Design review: a minibinder against the sigma factor SigE

The target is the ECF RNA polymerase sigma factor SigE from Lacipirellulaceae: MGTDNNEIGDAERRTRFVELLNESQSRLFGFLYAHVLNMADAEDLNQQVAMVLWTKFDQFEPGTDFGAWAMRVADFTIKNFLRGKRRSKVCFSDEVMQRIVDHHVTTPAEQVARRNVALRGCLQKIKPDDRSLLEKCYGTSASIKEIARGEGRSAGAVYTALNRIRRALLACIQRSTGAEATV

The starting design is a two-helix minibinder of 68 residues: MMELVLQIYFAAMEAFKEIIKTFKKAKRKLKKDKELSEEVIKKIKKLLKELKEVYKFLDDEFDKKFLK

In silico complex, binder last:
């Protein structure tokens, strides 16, 4: 029955890890995607990073920012990934990539959570038809071609609408969080 | 699932905005230093143009991955 006590402790540890990882997931994926600009590679990296984070979870200091720690681990994993892959379409200098890393590492978990809360609120403020289109396109397995046909519009018109909706959400999120964005 | 996908999108856009902001600041500092060559400033302007083009391209790449 030593396994029974270990099983309880392991289950609690797994639950805590999953909670912390879920809180950081969007921030982590965004960071990974920005490095590789390829979603398949970002998904591969995310899986590798999650495994490394679990392996190193005993080294994480409770009471500190898990998201910042996770981003530092992710930076190391990305550097190894880039050495193993020879198919980058966009190449940034190490200095630019380090600035991206520094930004994500220093962003507080509370700030990320505020953005995600703002997104939820902003989704309730956009037109119902626009929210429905987002749900169909991102929330189901239906193809854009199928969705466009069902709405009597071209696939290009759907892509244009999605772009407009995402820009409106960005502006709404920035107003709600007080962030200024000029590109 | 929709919310998670959008959270990923906005995290990526934020990262690129911060890169662009960093290079805009570097350009302003270089313009104030009259001892630096115009060639360095010209190269930073070219890099900023390329980064802004990649920023606009992110929408297409994101959609290719998450839309069928």
């Amino acid at each position: 029955m030593g396994t029974d006590n270990n099983e309880i402790g392991d289950a609690e540890r797994r639950t805590r890890f999953v909670e912390l990882l879920n809180e950081s997931q969007s921030r982590l994926f965004g960071f990974l995607y920005a490095h590789v600009l390829n979603m398949a590679d970002a998904e591969d990296l995310n899986q590798q990073v999650a495994m490394v984070l679990w392996t190193k979870f005993d080294q994480f200091e409770p009471g500190t920012d898990f998201g910042a720690w996770a981003m530092r681990v992710a930076d190391f994993t990305i550097k190894n990934f880039l050495r193993g892959k020879r198919r980058s379409k966009v190449c940034f200098s190490d200095e630019v990539m380090q600035r991206i890393v520094d930004h994500h590492v220093t962003t507080p978990a509370e700030q990320v959570a505020r953005r995600n809360v703002a997104l939820r609120g902003c989704l309730q403020k956009i037109k119902p038809d626009d929210r429905s289109l987002l749900e169909k396109c991102y929330g189901t397995s239906a193809s854009i071609k199928e969705i466009a046909r069902g709405e009597g519009r071209s696939a290009g018109a759907v892509y244009t609408a999605l772009n407009r909706i995402r820009r409106a959400l960005l502006a709404c999120i920035q107003r709600s969080t007080g962030a200024e964005a000029t590109v | 699932m929709m919310e998670l996908v959008l959270q990923i999108y906005f995290a990526a856009m934020e990262a690129f905005k911060e890169i662009i902001k960093t290079f805009k600041k570097a350009k302003r500092k270089l313009k104030k230093d009259k001892e630096l060559s115009e060639e360095v400033i010209k190269k930073i302007k070219k890099l900023l143009k390329e980064l802004k083009e990649v920023y606009k391209f992110l929408d297409d790449e994101f959609d290719k991955k998450f839309l069928k």

The site is mostly helical. The binder's first helix runs from a hydrophobic patch around target L119, L123 and L170 toward target A34, F92 and I100. Its second helix returns past target R166, R167 and Y138. All structures and binding outcomes here come from computation, and none has been measured.

Round 1 applies Q7→M, Y9→G, A15→F and K24→M to the binder. It ranks worse than its parent, the best design so far, which is kept. In the parent, Q7 lies against target N116 and Y9 against target R166, while A15 and K24 only graze the surface. The variant cannot be placed reliably, so the cause is uncertain, though glycine both removes a ring and tends to weaken a helix.

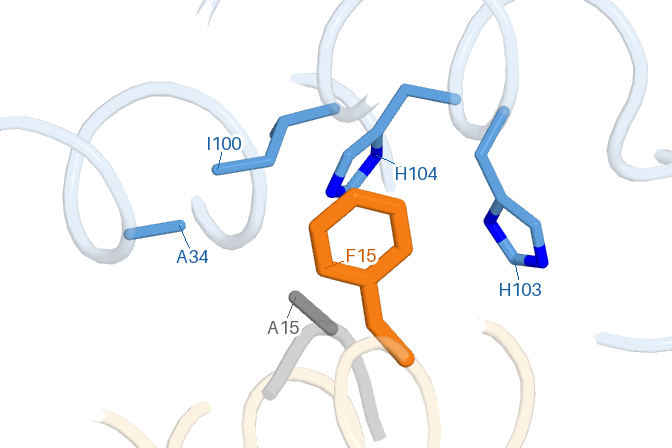
A15→F beside target A34, I100, H103 and H104, with the old side chain gray, the new one orange and target residues blue. In every panel, a dashed line is a polar contact in that particular model; a bond that most other predictions lack is treated as absent in the text.

Round 2 tries E3→I, A26→E and K68→Y, and ranks far better, becoming the parent. Position 3 trades a salt bridge with target R120 for light contact with target L119, R120 and L123. E26 forms a salt bridge with target R99, where alanine had no lasting contact, and position 68 lets go of target S143. Binder Y9 also gains a hydrogen bond to target R166. The new charge pair and a nonpolar residue near the leucines may both help, but neither is tested alone.

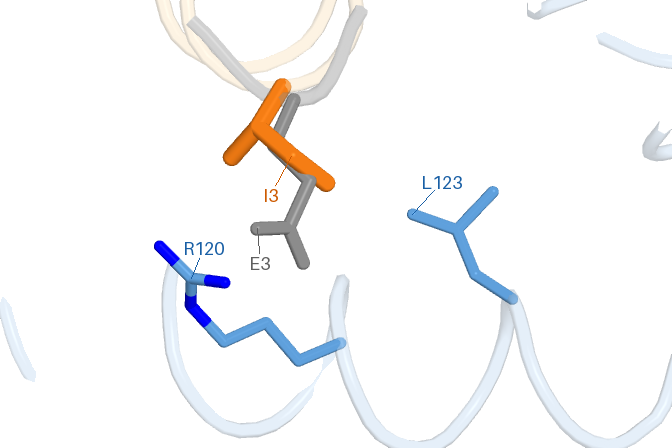
E3→I beside target R120 and L123.

With Q7→E, Y9→N, E50→P and Y55→W, round 3 ranks far worse. The parent sets Q7 against target S26 and N116, Y9 against target R166 and Y55 against target V183. No dependable arrangement emerges for the variant. Proline probably disrupts the second helix, and asparagine may be too short to replace Y9.

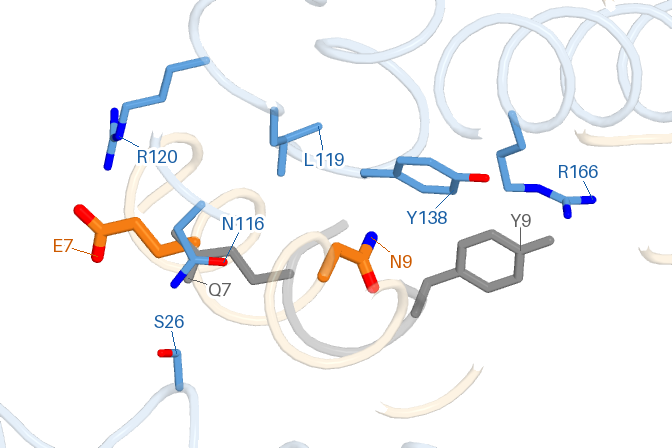
Q7→E and Y9→N laid onto the parent's pose, near target S26, N116 and R166.

Round 4, with A15→M, Y55→E and F57→Y, ranks far worse. M15 extends its reach from target H103 to A34, I100 and H104, and Y57 gains a hydrogen bond to the backbone of target L37. However, E55 loses target V183, and binder F16 and E18 lose target A34 and H103 respectively. Methionine may win its contacts at its neighbours' expense.

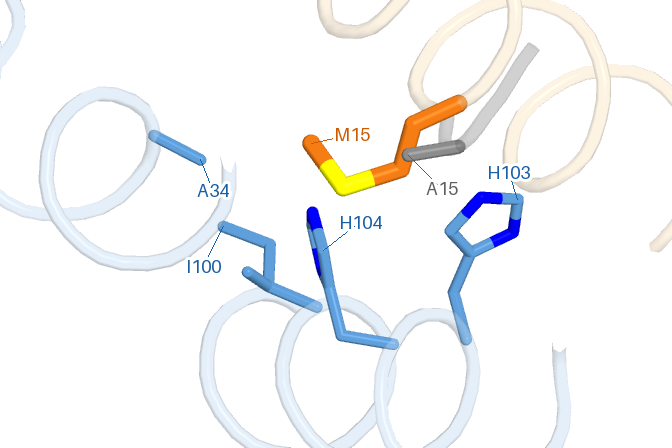
A15→M among target A34, I100, H103 and H104.

Round 5 pairs E14→F with L67→I, and the result ranks worse. F14 rests against target R115, L170, I173 and Q174, but gives up glutamate's salt bridge to R115 and hydrogen bond to target Q111. I67 keeps target I144 and exchanges C137 for Y138. The lost polar interactions are a plausible cost.

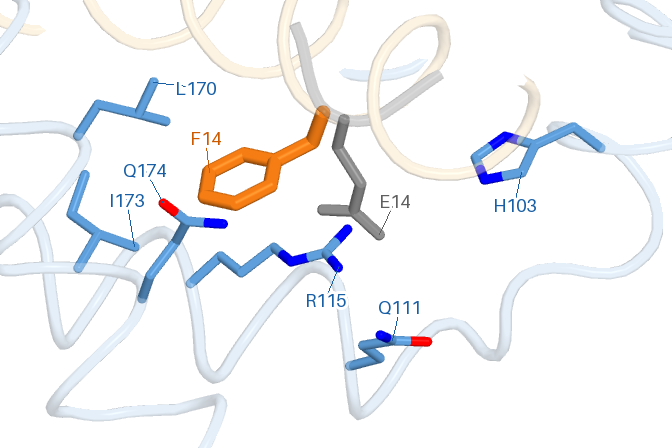
E14→F with target Q111, R115, L170, I173 and Q174.

In round 6, F16→E and I19→F give a design that ranks far worse. The parent's F16 sits among target A34, L37, F92 and I100, with binder I19 alongside on target R99 and I100. The variant's placement is uncertain, but burying a carboxylate in that nonpolar pocket would be expected to weaken binding.

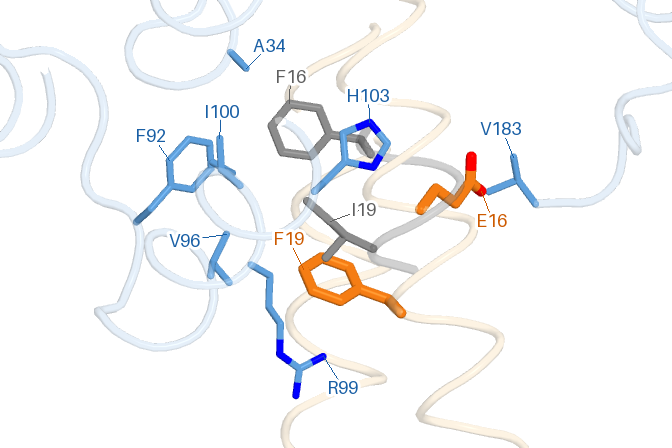
F16→E and I19→F laid onto the parent's pose, near target A34, F92, R99 and I100.

Round 7 combines F10→Y, E18→D, V54→A and L67→I. It ranks better, and all four carry forward. Y10 keeps the ring's contacts with target L119, L169, L170 and I173 and adds a hydrogen bond to the backbone of target R166, a plausible source of the gain. D18 stays on target H103, A54 keeps target F92 but loses L37, and I67 meets target I144 and Y159. Since L67→I also appears in round 5, it does not decide the outcome by itself.

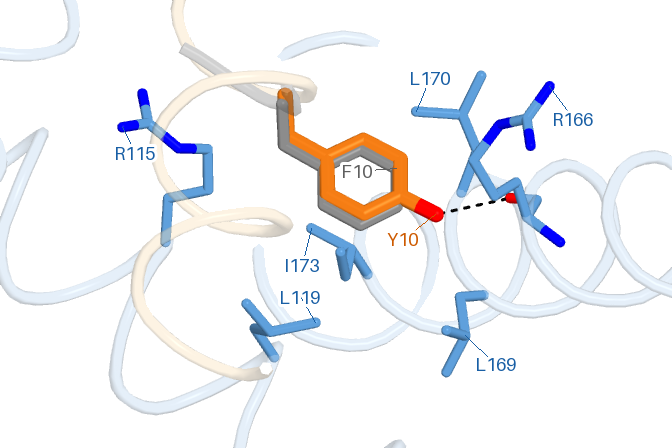
F10→Y among target L119, R166, L169, L170 and I173.

Round 8 introduces Y10→M, F16→I, L47→I and E50→T, and ranks far worse. M10 retains only target L170 and I173, without the hydrogen bond. I16 loses the pocket, I47 leaves target E95 and V96, and T50 drops glutamate's hydrogen bonds to target S93. Hydrophobic character alone seems insufficient when shape and reach change.

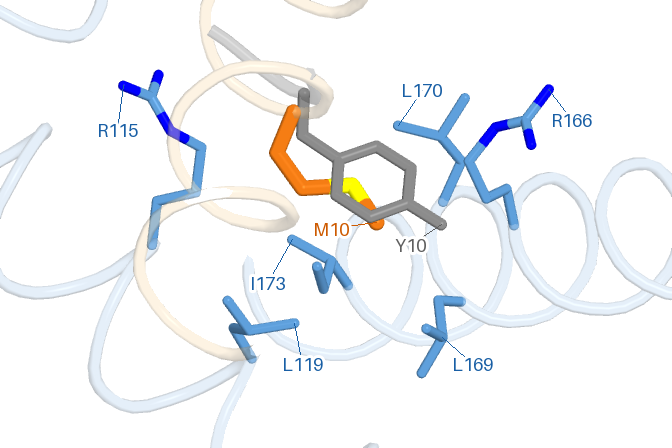
Y10→M with target L119, R166, L169, L170 and I173.

After A11→E, D18→F and F66→W, round 9 ranks about level with the parent, which stays. E11 turns a faint contact with target R115 into a salt bridge, F18 remains on target H103, and W66 touches target Y138 as well as M39. Binder E14 shifts its hydrogen bond from target Q111 to H103. The contacts do not explain why these additions bring no gain.

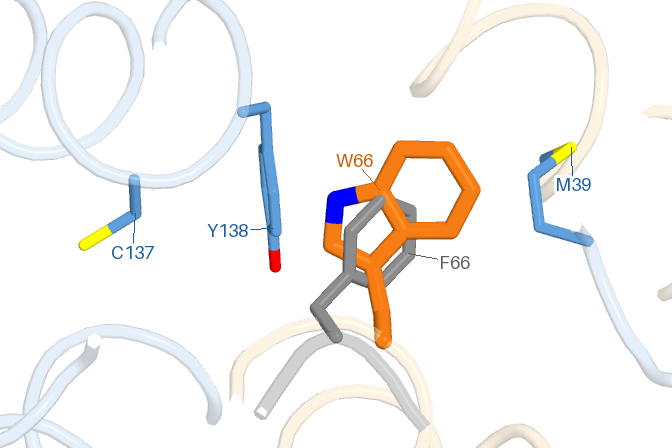
F66→W beside target M39, C137 and Y138.

Round 10 makes V5→L and I19→Q, ranking far worse. Leucine meets target Y138 just as valine does. Q19 keeps target R99 but loses I100 and H103, and binder L4, I8 and A12 lose contacts further along the helix. A polar amide probably suits target I100 poorly, although the larger L5 could also shift the helix.

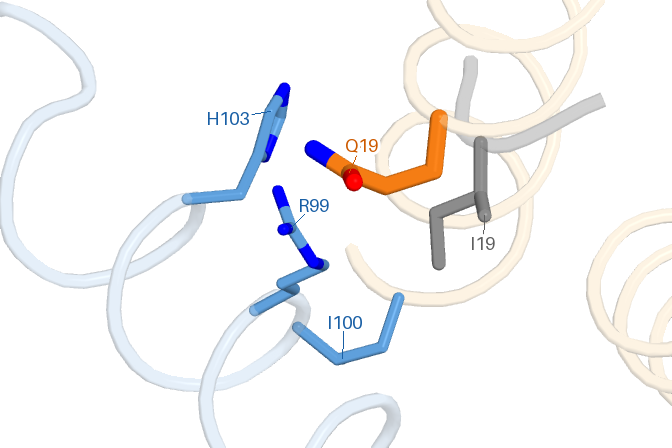
I19→Q beside target R99, I100 and H103.

The changes in round 11 are Y9→E, A15→H, L51→Q and F62→V, and together they rank far worse. In the parent, Y9 and F62 both lie against target R166, with F62 also on target Y33 and Y138; A15 meets target H103 and L51 target V96. The variant has no trustworthy pose, but removing both rings may cost more than an acid near the arginine can repay.

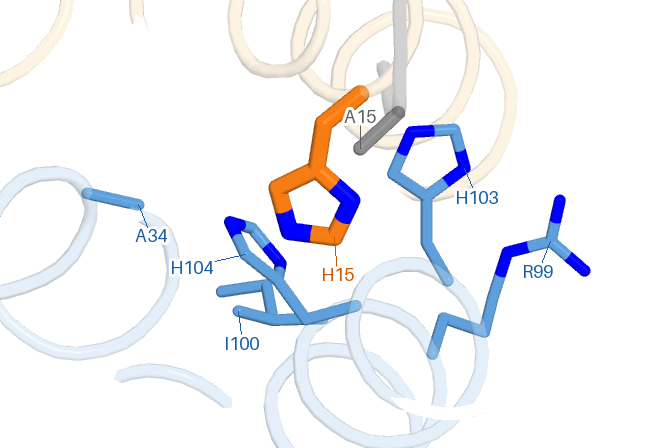
A15→H near target A34, I100, H103 and H104.

Round 12 brings F16→Y, E50→D, L51→F and A54→L, and ranks far worse. Positions 16, 50 and 51 all lose their hold on the target, and position 54 moves from target F92 to a glancing contact with L37. The pocket around F16 may have no place for a hydroxyl, and aspartate may fall short of target S93, but the effects cannot be separated.

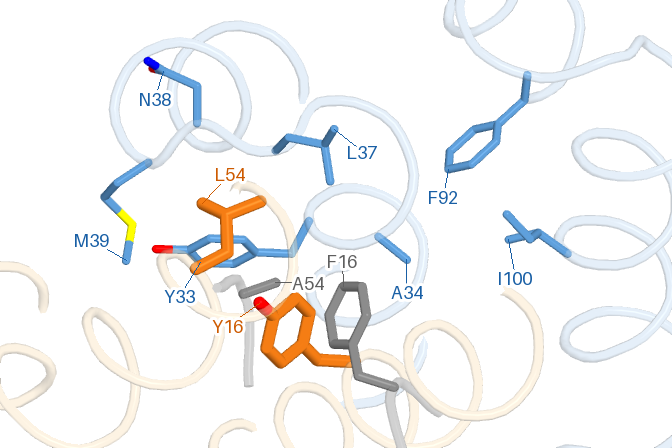
F16→Y and A54→L near target A34, L37, F92 and I100.

With A15→S and F23→L, round 13 ranks better and becomes the parent. S15 keeps alanine's contact with target H103 and adds a hydrogen bond to target H104, while L23 only brushes target R99, where phenylalanine rested. Binder A12 and K17 gain contact with target A34 and V183 respectively. Serine plausibly gives the histidine a partner without crowding the site, though L23 may contribute too.

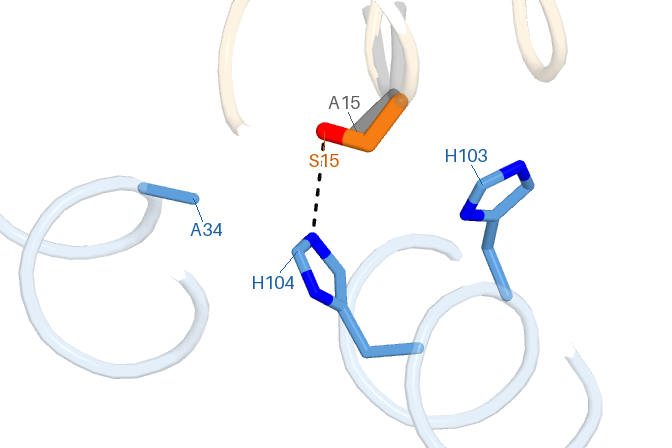
A15→S beside target A34, H103 and H104.

Round 14 tests I8→Q and E26→L, and the design ranks far worse. I8 lies among target F29, G30, Y33 and M39, and E26 pairs with target R99; neither replacement keeps a stable contact. Both look mismatched, one putting an amide at a nonpolar patch and the other removing an arginine's counter-charge.

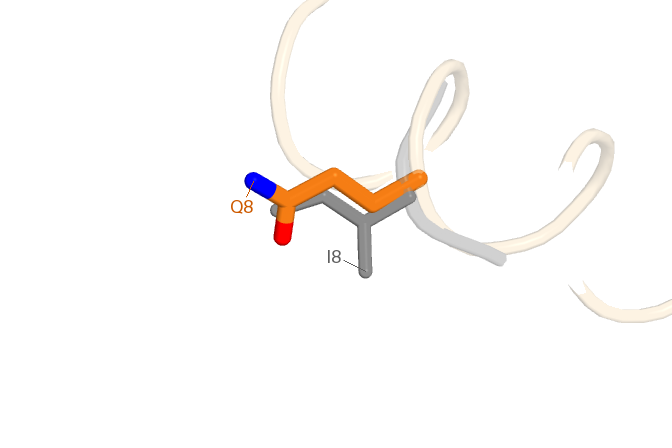
I8→Q with the old binder laid onto the new pose, and no target residue near enough to draw.

Round 15, carrying L4→H, S15→D and I20→T, ranks far worse. H4 loses target S26 and F29, and T20 loses target V183. D15 hydrogen-bonds to target H103 as well as H104, yet binder A12 and F16 both come away from target A34. The extra polar contact apparently cannot offset the lost nonpolar ones.

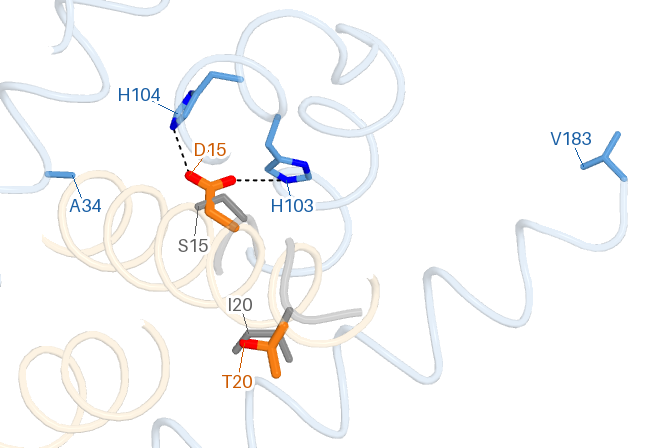
S15→D and I20→T near target A34, H103, H104 and V183.

The best design overall comes from round 13 and ranks far better than the start: MMILVLQIYYAAMESFKDIIKTLKKEKRKLKKDKELSEEVIKKIKKLLKELKEAYKFLDDEFDKKFIY

It carries E3→I, F10→Y, A15→S, E18→D, F23→L, A26→E, V54→A, L67→I and K68→Y, and its interface is predicted with confidence.

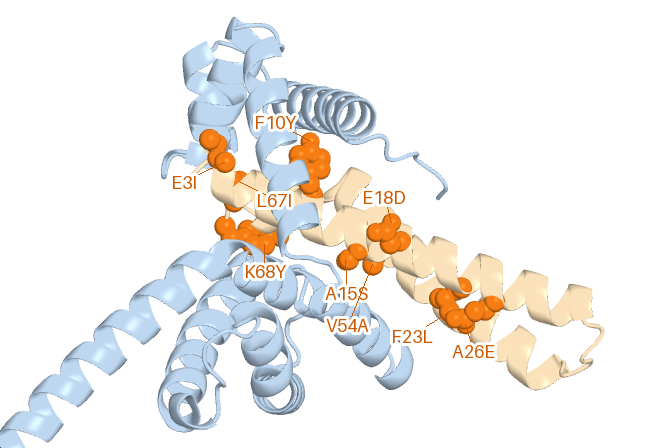
The final complex, with the target pale blue, the binder pale orange and side chains that differ from the start as orange spheres.

The predictions favor a first helix with a closely fitted nonpolar face, although every round combines changes, so single-position preferences are inferences. Binder L4 and I8 cover the patch around target F29, L6 and Y10 the patch around target L119, and F16 and I19 the area around target I100. Position 16 fares best as phenylalanine and position 19 as isoleucine. Binder Y9 and F62 supply rings against target R166, and tyrosine at 10 reaches that arginine's backbone.

Around this core, the predictions favor polar side chains with specific partners: acids at binder positions 14, 26, 59 and 63 for target R115, R99, R167 and R166 respectively, glutamate at 50 for target S93, and a small, neutral serine at 15 for target H104. They argue against polar replacements on the nonpolar face, bulk or charge at 15, loss of the ring at 9, and glycine or proline within the helices. Above all, they favor new contacts that leave the existing core in place.